Scientist: On ribosomal protein bL27 from Salinispora tropica, this site mixes hydrophobic side chains with exposed backbone and charged groups. How does a nanobody cover the greasy parts while satisfying the polar ones?

The target is: MAHKKGASSSRNGRDSAAQRLGVKRFGGQLVSAGEIIIRQRGTKFHPGDLVGRGGDDTLFALAAGSVQFGTKRGRKTVSIVPQQ

The starting binder, our first template, is: QVQLQESGGGLVQAGGSLRLSCTTSGRTENVVSYSWFRQAPGEEREFVGAIDLKRGSPYYADSVKGRFTISRDNAKNTFYLQMNSLKTEDTAVYYCAALFSLERRGPESFKEYWGQGTQVTVSS

Predicted structure:
């Protein structure tokens, strides 16, 4: 049965991917350990420094700091720069 | 249910070395990383270094890179911070922390646990 509810939530299709999946934090944003940075299916973004990858490919912060997006070997990455 | 206890702090002269230990107990299979932090009086807590247990390589703050080394015991219930070439600026309470995976229904989530801290004082 579907219910998905409509959704829910008021949010419609164009950001279907962005709404429940997607990048949850922007570059420069401060995060704490354990915060989710990106929810994704597969690895559109890869973990860099101080970023872990969960069993569902979610990327999360291993330590507090600021989010930094980058590229490594042609792959998009996200890292945490620890607070100083 | 992860419990952390630091030890090995104390007084040491500048230029000296000290080794801190962090002993974990409880269900360690859900731990995804271990970290060291420090806090001097009147300052905010500062990241020192961490290790992601899956990838196994440590990451260090720039202020300690080359002087501090994180390692683990073969038993894997204790991890260490070896501090060499200590400076008076390294004086602080040092805390270990563990990031724990909460395997629940639904999306994966995480919780951080902290030890009580151990004082390191570097005299000139």
């Amino acid at each position: 049965m579907a219910h998905k509810k409509g959704a829910s939530s008021s949010r419609n299709g164009r950001d279907s991917a962005a709404q429940r999946l997607g990048v949850k934090r922007f570059g420069g944003q401060l995060v704490s350990a354990g915060e989710i940075i990106i929810r994704q299916r597969g690895t559109k973004f890869h973990p860099g420094d101080l970023v872990g990858r969960g069993g569902d490919d979610t990327l999360f912060a291993l330590a507090a700091g600021s989010v930094q997006f980058g590229t490594k070997r042609g792959r998009k990455t996200v890292s945490i720069v620890p607070q100083q | 249910q992860v419990q952390l206890q630091e030890s090995g702090g104390g007084l040491v002269q500048a230029g000296g070395s000290l080794r801190l230990s962090c002993t974990t107990s409880g269900r360690t299979e859900n731990v995804v990383s271990y970290s060291w932090f420090r806090q001097a009086p009147g300052e905010e807590r500062e990241f020192v270094g961490a290790i992601d247990l899956k990838r196994g390589s440590p990451y260090y703050a720039d202020s300690v890179k080359g002087r501090f080394t994180i390692s683990r015991d073969n038993a894997k219930n204790t991890f260490y911070l070896q501090m060499n070439s200590l400076k008076t600026e390294d004086t602080a309470v040092y805390y270990c922390a563990a990031l724990f995976s909460l395997e629940r229904r639904g999306p994966e989530s995480f919780k951080e646990y902290w030890g009580q801290g151990t004082q390191v004082t570097v005299s000139s």

Colleague: All structures and binding effects here are predictions, with no binder made or tested. Each design modifies the template, meaning the best design so far.

Scientist: In CDR3, binder Leu99 touches target Ala33, Gly34, Phe60 and Leu62. Following L99Y, how does binding compare?

Colleague: It is predicted to be far worse, with no reliable pose. Tyrosine may be too bulky for that hydrophobic patch.

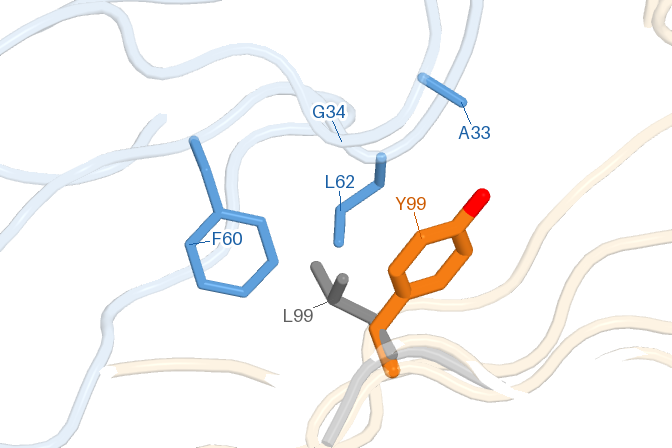
L99Y with target Ala33, Gly34, Phe60 and Leu62, showing the old side chain gray, the new orange and target residues blue. In every panel, a dashed line is a polar contact in that particular model; the discussion ignores those that don't recur across predictions.

Scientist: Binder Val32 in CDR1 meets target Phe60, and Asp52 in CDR2 meets target Leu62. After V32Y and D52I, is binding more or less avid?

Colleague: Far less, the prediction suggests, and placement becomes uncertain. Crowding is plausible, but neither mutation is isolated.

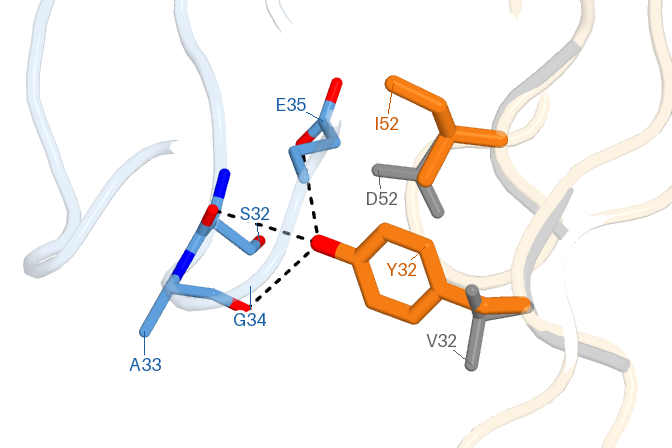
V32Y and D52I with target Ser32, Ala33, Gly34 and Glu35.

Scientist: Binder Phe110 in CDR3 rests against target Gly34 and Phe60. How does F110R affect recognition?

Colleague: Predicted recognition improves, making this the template. Arg110 keeps both contacts, and binder Pro107 gains target Ile36. Arginine's hydrocarbon stem probably preserves the packing while its charged tip stays hydrated.

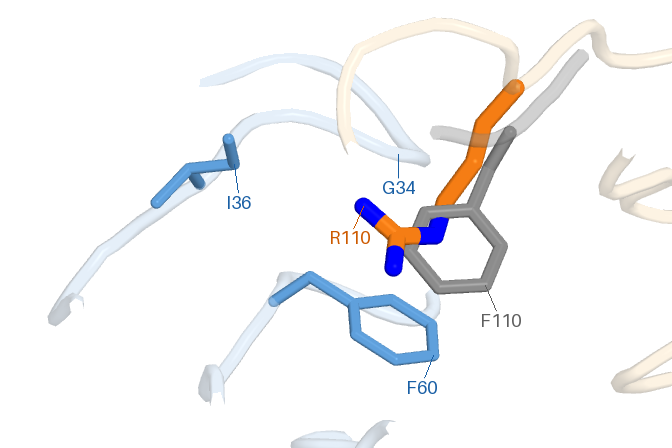
F110R with target Gly34, Ile36 and Phe60.

Scientist: Suppose L99F and R110M replace two residues that both touch target Gly34 and Phe60. What happens?

Colleague: Modelled binding weakens greatly, leaving no dependable pose. A ring at position 99 may again fit badly, though methionine could contribute.

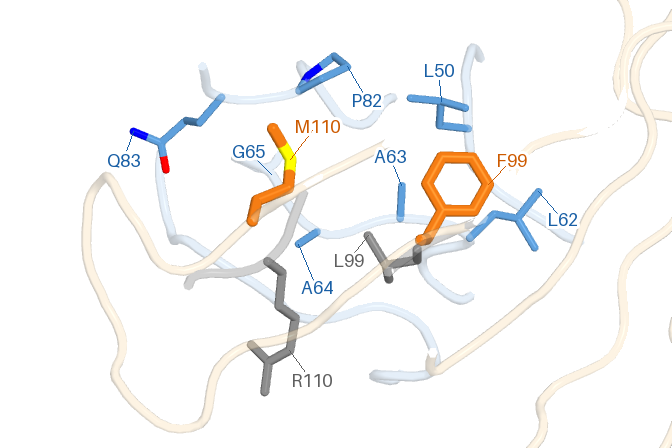
L99F and R110M with target Leu50, Leu62, Ala63 and Pro82.

Scientist: Binder Ser33 in CDR1 touches target Leu62, as does binder Leu99. Which binds more tightly, the S33M and L99N design or the template?

Colleague: The template, by a wide predicted margin. The design has no clear placement. Asparagine may sacrifice hydrophobic packing, or methionine may overfill serine's space.

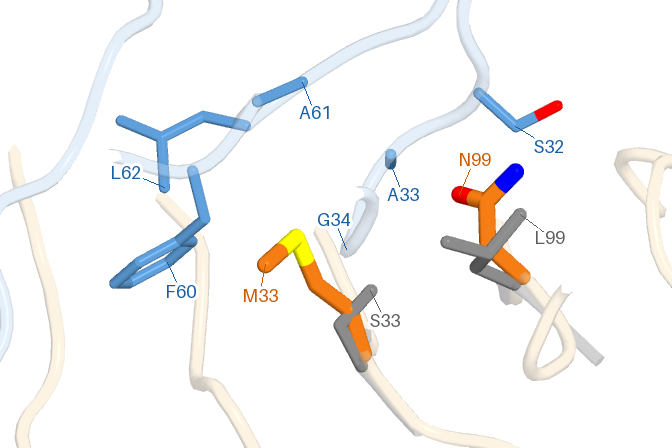
S33M and L99N with target Ala33, Gly34, Phe60 and Leu62.

Scientist: Binder Glu108 in CDR3 has no steady partner, while Arg110 covers target Gly34 and Phe60. With E108I and R110L, does binding stay the same?

Colleague: No, it is expected to decrease. Leu110 keeps those contacts, and Ile108 meets target Asp56, Thr58 and Phe60, its backbone hydrogen bonding to target Arg39 and Asp56. But binder Ser33, Arg55 and Tyr59 lose target Leu62, Val51 and Pro82 respectively, perhaps outweighing the gains.

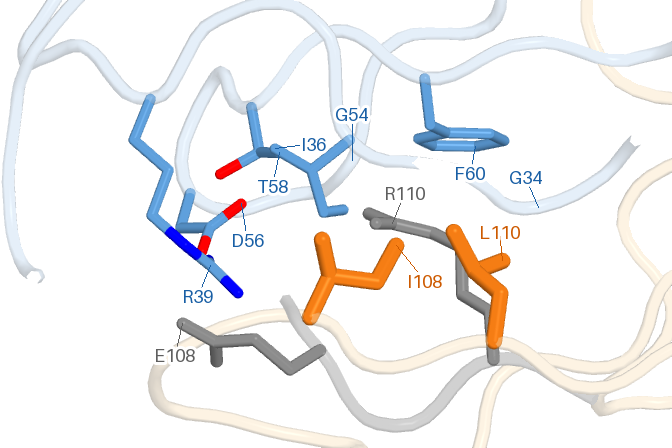
E108I and R110L with target Gly34, Arg39, Asp56 and Phe60.

Scientist: Binder Glu103 in CDR3 also lacks a steady partner. How does E103I compare with the template?

Colleague: Its predicted binding is comparable, so the template stays. Ile103 finds no partner either. Binder Glu108 gains a salt bridge to target Arg20, possibly offset by packing lost elsewhere.

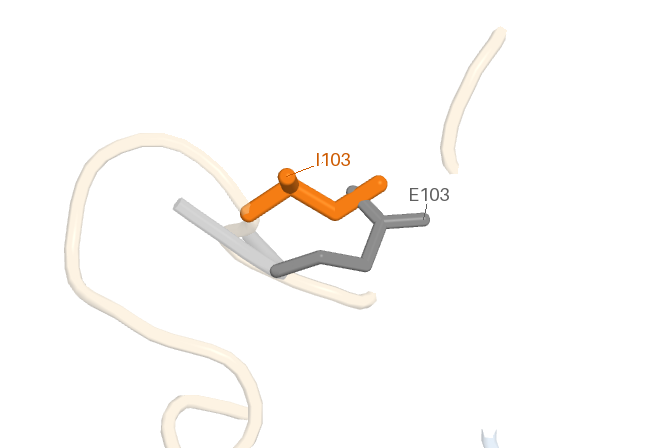
E103I, with no target residue near enough to draw.

Scientist: S33I changes the serine against target Leu62, and E108N an unengaged glutamate. More avid or less?

Colleague: Much less in the model, with no trustworthy pose. Both larger replacements for Ser33 accompany steep losses, hinting at limited room, though neither comes alone.

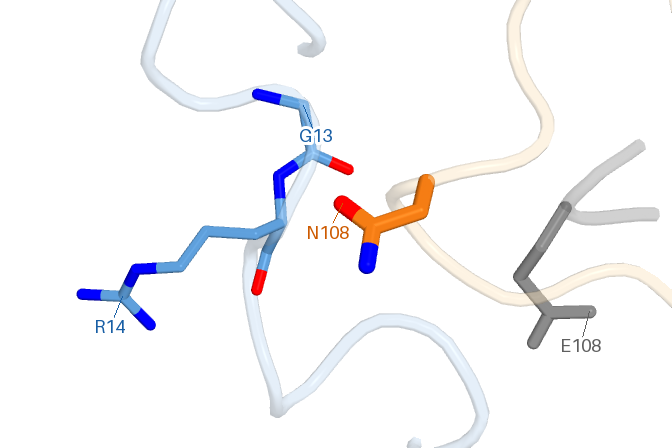
E108N with target Gly13 and Arg14.

Scientist: Binder Asp52 also lies against target Leu62. What does D52Y do to recognition?

Colleague: Predicted recognition suffers badly, and the binder's position is unresolved. Together with the design containing D52I, this suggests a small polar residue fits better than a larger, greasier one.

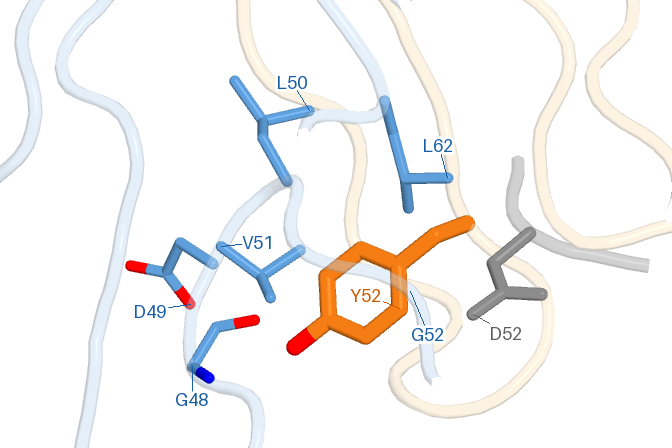
D52Y with target Asp49, Leu50, Val51 and Leu62.

Scientist: Binder Lys54 in CDR2 sits near the like charge of target Arg53, and Arg110 meets target Gly34 and Phe60. Suppose we introduce K54D and R110F?

Colleague: Little change is predicted, and the template stands. Asp54 has no lasting contact, while Phe110 keeps both partners. Relieving repulsion might compensate for giving up Arg110.

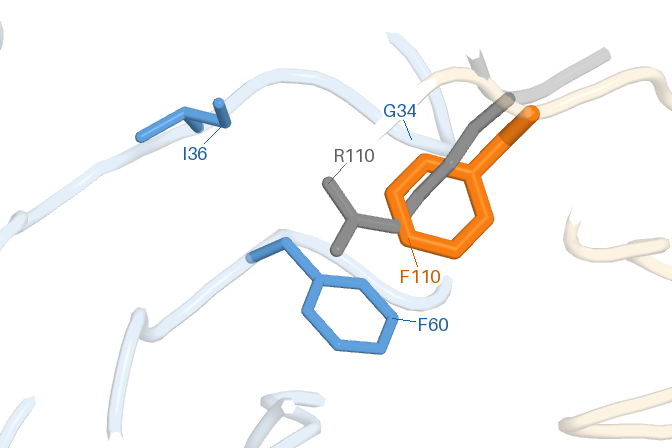
R110F with target Gly34, Ile36 and Phe60.

Scientist: L99H replaces the leucine on the target's Phe60 and Leu62 patch. Which binds more tightly, design or template?

Colleague: The template is predicted to, by far. Histidine gives no convincing pose. Every replacement here is aromatic or polar, so leucine's aliphatic shape probably matters.

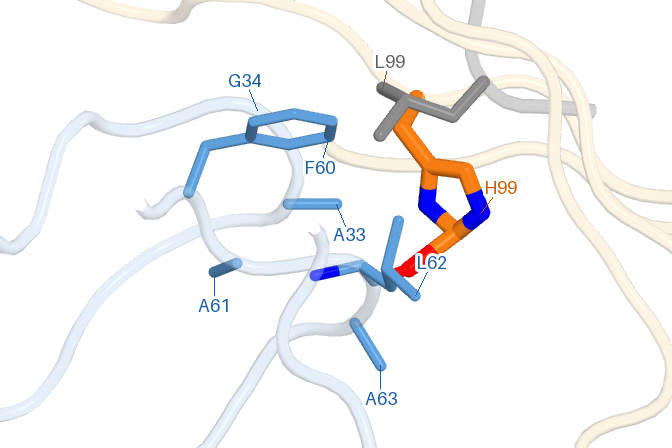
L99H with target Ala33, Gly34, Phe60 and Leu62.

Scientist: Binder Pro58 in CDR2 makes no steady contact, unlike Arg110 on target Gly34 and Phe60. With only P58T and R110F, does binding remain the same?

Colleague: Yes, roughly, in the prediction, so neither is kept. Thr58 stays unengaged and Phe110 adds target Ile36, but binder Ser33 and Asp52 lose target Leu62. Arginine's advantage may depend on context.

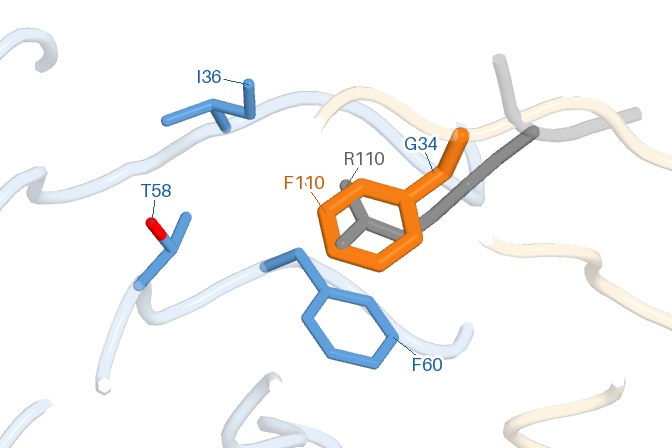
R110F with target Gly34, Ile36, Thr58 and Phe60.

Scientist: Following E108D, which shortens that unengaged CDR3 glutamate, how does binding compare?

Colleague: Computed binding is worse. Asp108 sits near target Asp56, and binder Val32 loses target Phe60. The shorter side chain may be less able to escape the like charge.

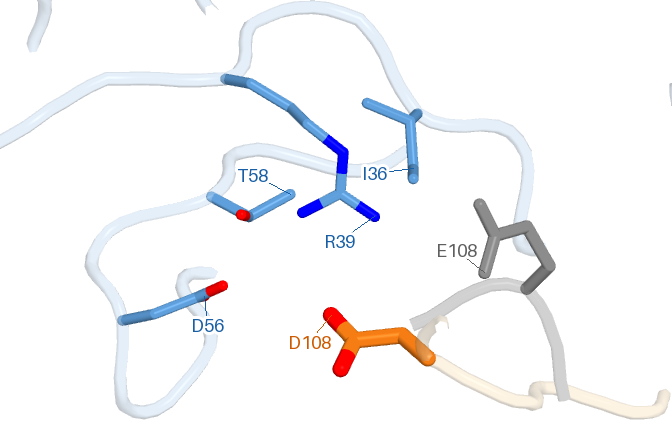
E108D with target Ile36, Arg39, Asp56 and Thr58.

Scientist: After R110W replaces the arginine over target Gly34 and Phe60, is binding more or less avid?

Colleague: Far less by prediction, without a credible pose. Since phenylalanine fits here, tryptophan's size is a likelier problem than its aromaticity.

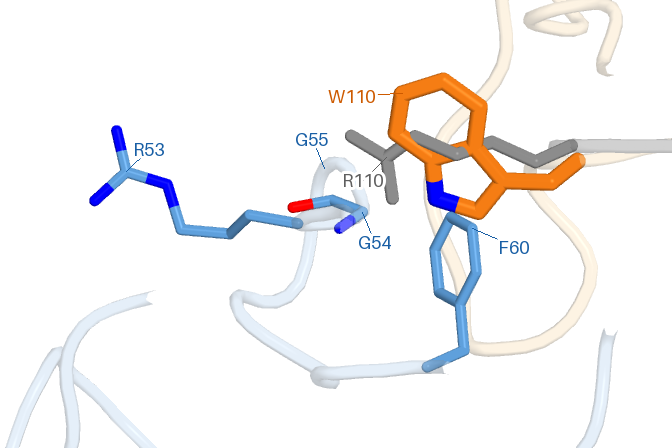
R110W with target Arg53, Gly54, Gly55 and Phe60.

Scientist: Neither Ser57 in CDR2 nor Leu102 in CDR3 steadily touches the target. How do S57K and L102Y affect recognition?

Colleague: Modelled recognition improves, and both enter the template. Lys57 grazes target Asp49, while Tyr102 stays unengaged. Target Leu62 gains packing from binder Val32 and a hydrogen bond between its backbone and binder Ser33. Charge attraction or loop adjustment could help, but the credit cannot be divided.

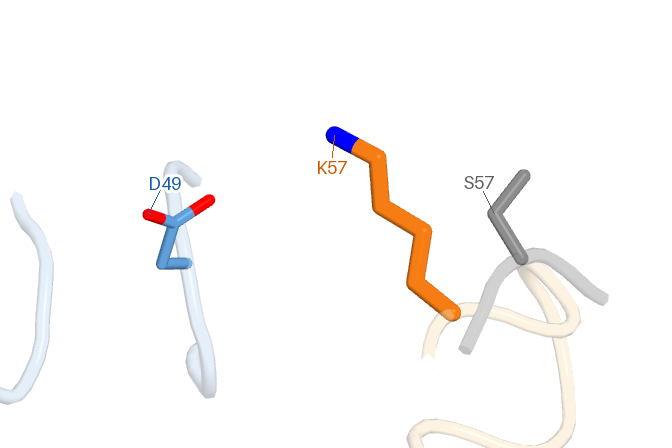
S57K with target Asp49.

Scientist: Binder Val32 now leans on target Leu62. Suppose V32L is introduced?

Colleague: Predicted binding hardly changes, so valine stays. Leu32 touches target Phe60 instead, apparently trading one hydrophobic contact for another, and binder Glu108 gains a salt bridge to target Arg39.

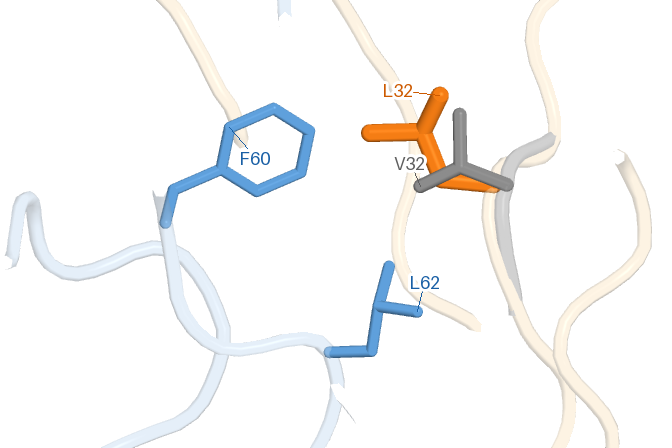
V32L with target Phe60 and Leu62.

Scientist: Binder Arg55 in CDR2 hydrogen bonds to the backbone of target Pro47 and Gly48, while binder Glu108 remains unengaged. Which binds more tightly, R55T with E108R, or the template?

Colleague: The template, according to the model. Neither new residue holds a contact. Threonine is probably too short to reach that backbone, though E108R may also matter.

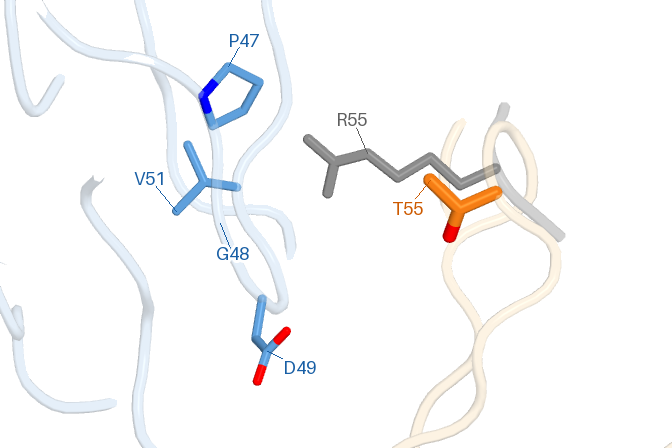
R55T with target Pro47, Gly48, Asp49 and Val51.

Scientist: In CDR3, Arg104 just brushes target Asp56, and Glu108 has no steady partner. With R104E and E108T, is binding unchanged?

Colleague: No, it is predicted to increase slightly, and both join the template. Neither engages the target, but binder Glu103 now meets target Gly54 and hydrogen bonds to the target's Gly55 backbone. The benefit may come indirectly, through loop shape.

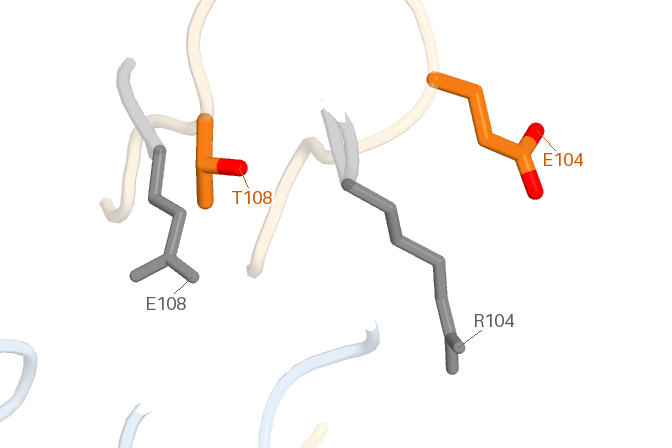
R104E and E108T, with no target residue near enough to draw.

Scientist: Binder Arg55 holds target Pro47 and Gly48, and Tyr59 in CDR2 covers target Asp49 and Leu50. Following R55D and Y59M, how does binding compare?

Colleague: It is predicted to be far worse. Met59 keeps those partners and adds target Pro82, but Asp55 disengages, and CDR1 loses contacts with target Leu62. Aspartate cannot donate arginine's hydrogen bond, a plausible cause, though not isolated.

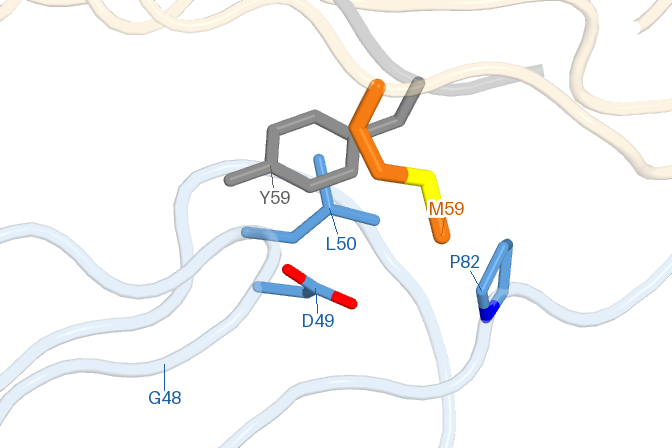
Y59M with target Gly48, Asp49, Leu50 and Pro82.

Scientist: Which design is best overall?

Colleague: The one carrying F110R, S57K, L102Y, R104E and E108T, with a confidently modelled interface and far better predicted binding than the start.

Its sequence is: QVQLQESGGGLVQAGGSLRLSCTTSGRTENVVSYSWFRQAPGEEREFVGAIDLKRGKPYYADSVKGRFTISRDNAKNTFYLQMNSLKTEDTAVYYCAALFSYEERGPTSRKEYWGQGTQVTVSS

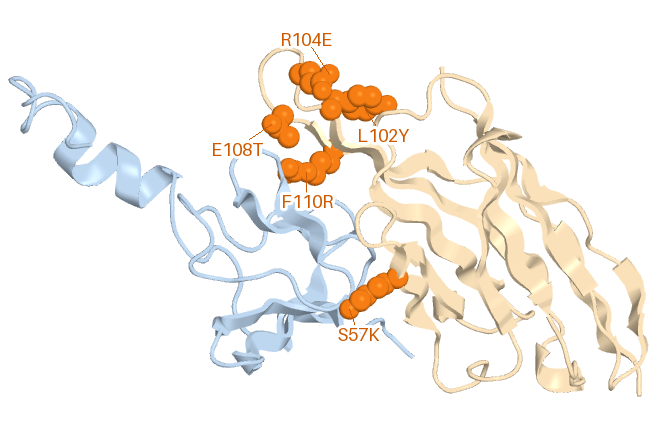
The final complex, target pale blue and binder pale orange, with mutated side chains as orange spheres.

Scientist: So what does this target want from a binder?

Colleague: The predictions favor closely fitted packing around target Gly34, Phe60 and Leu62. On the binder, that means leucine at 99, valine or leucine at 32, and probably small polar residues at 33 and 52. Position 110 favors arginine and tolerates phenylalanine. Nearby, binder Arg55 and Glu103 reach exposed target backbone, while binder Tyr59 covers target Asp49 and Leu50. Peripheral mutations can help, apparently by adjusting these contacts.

The predictions disfavor rings or polar groups at binder position 99, tyrosine at 52, tryptophan at 110 and aspartate at 108, and probably also a short side chain in place of Arg55.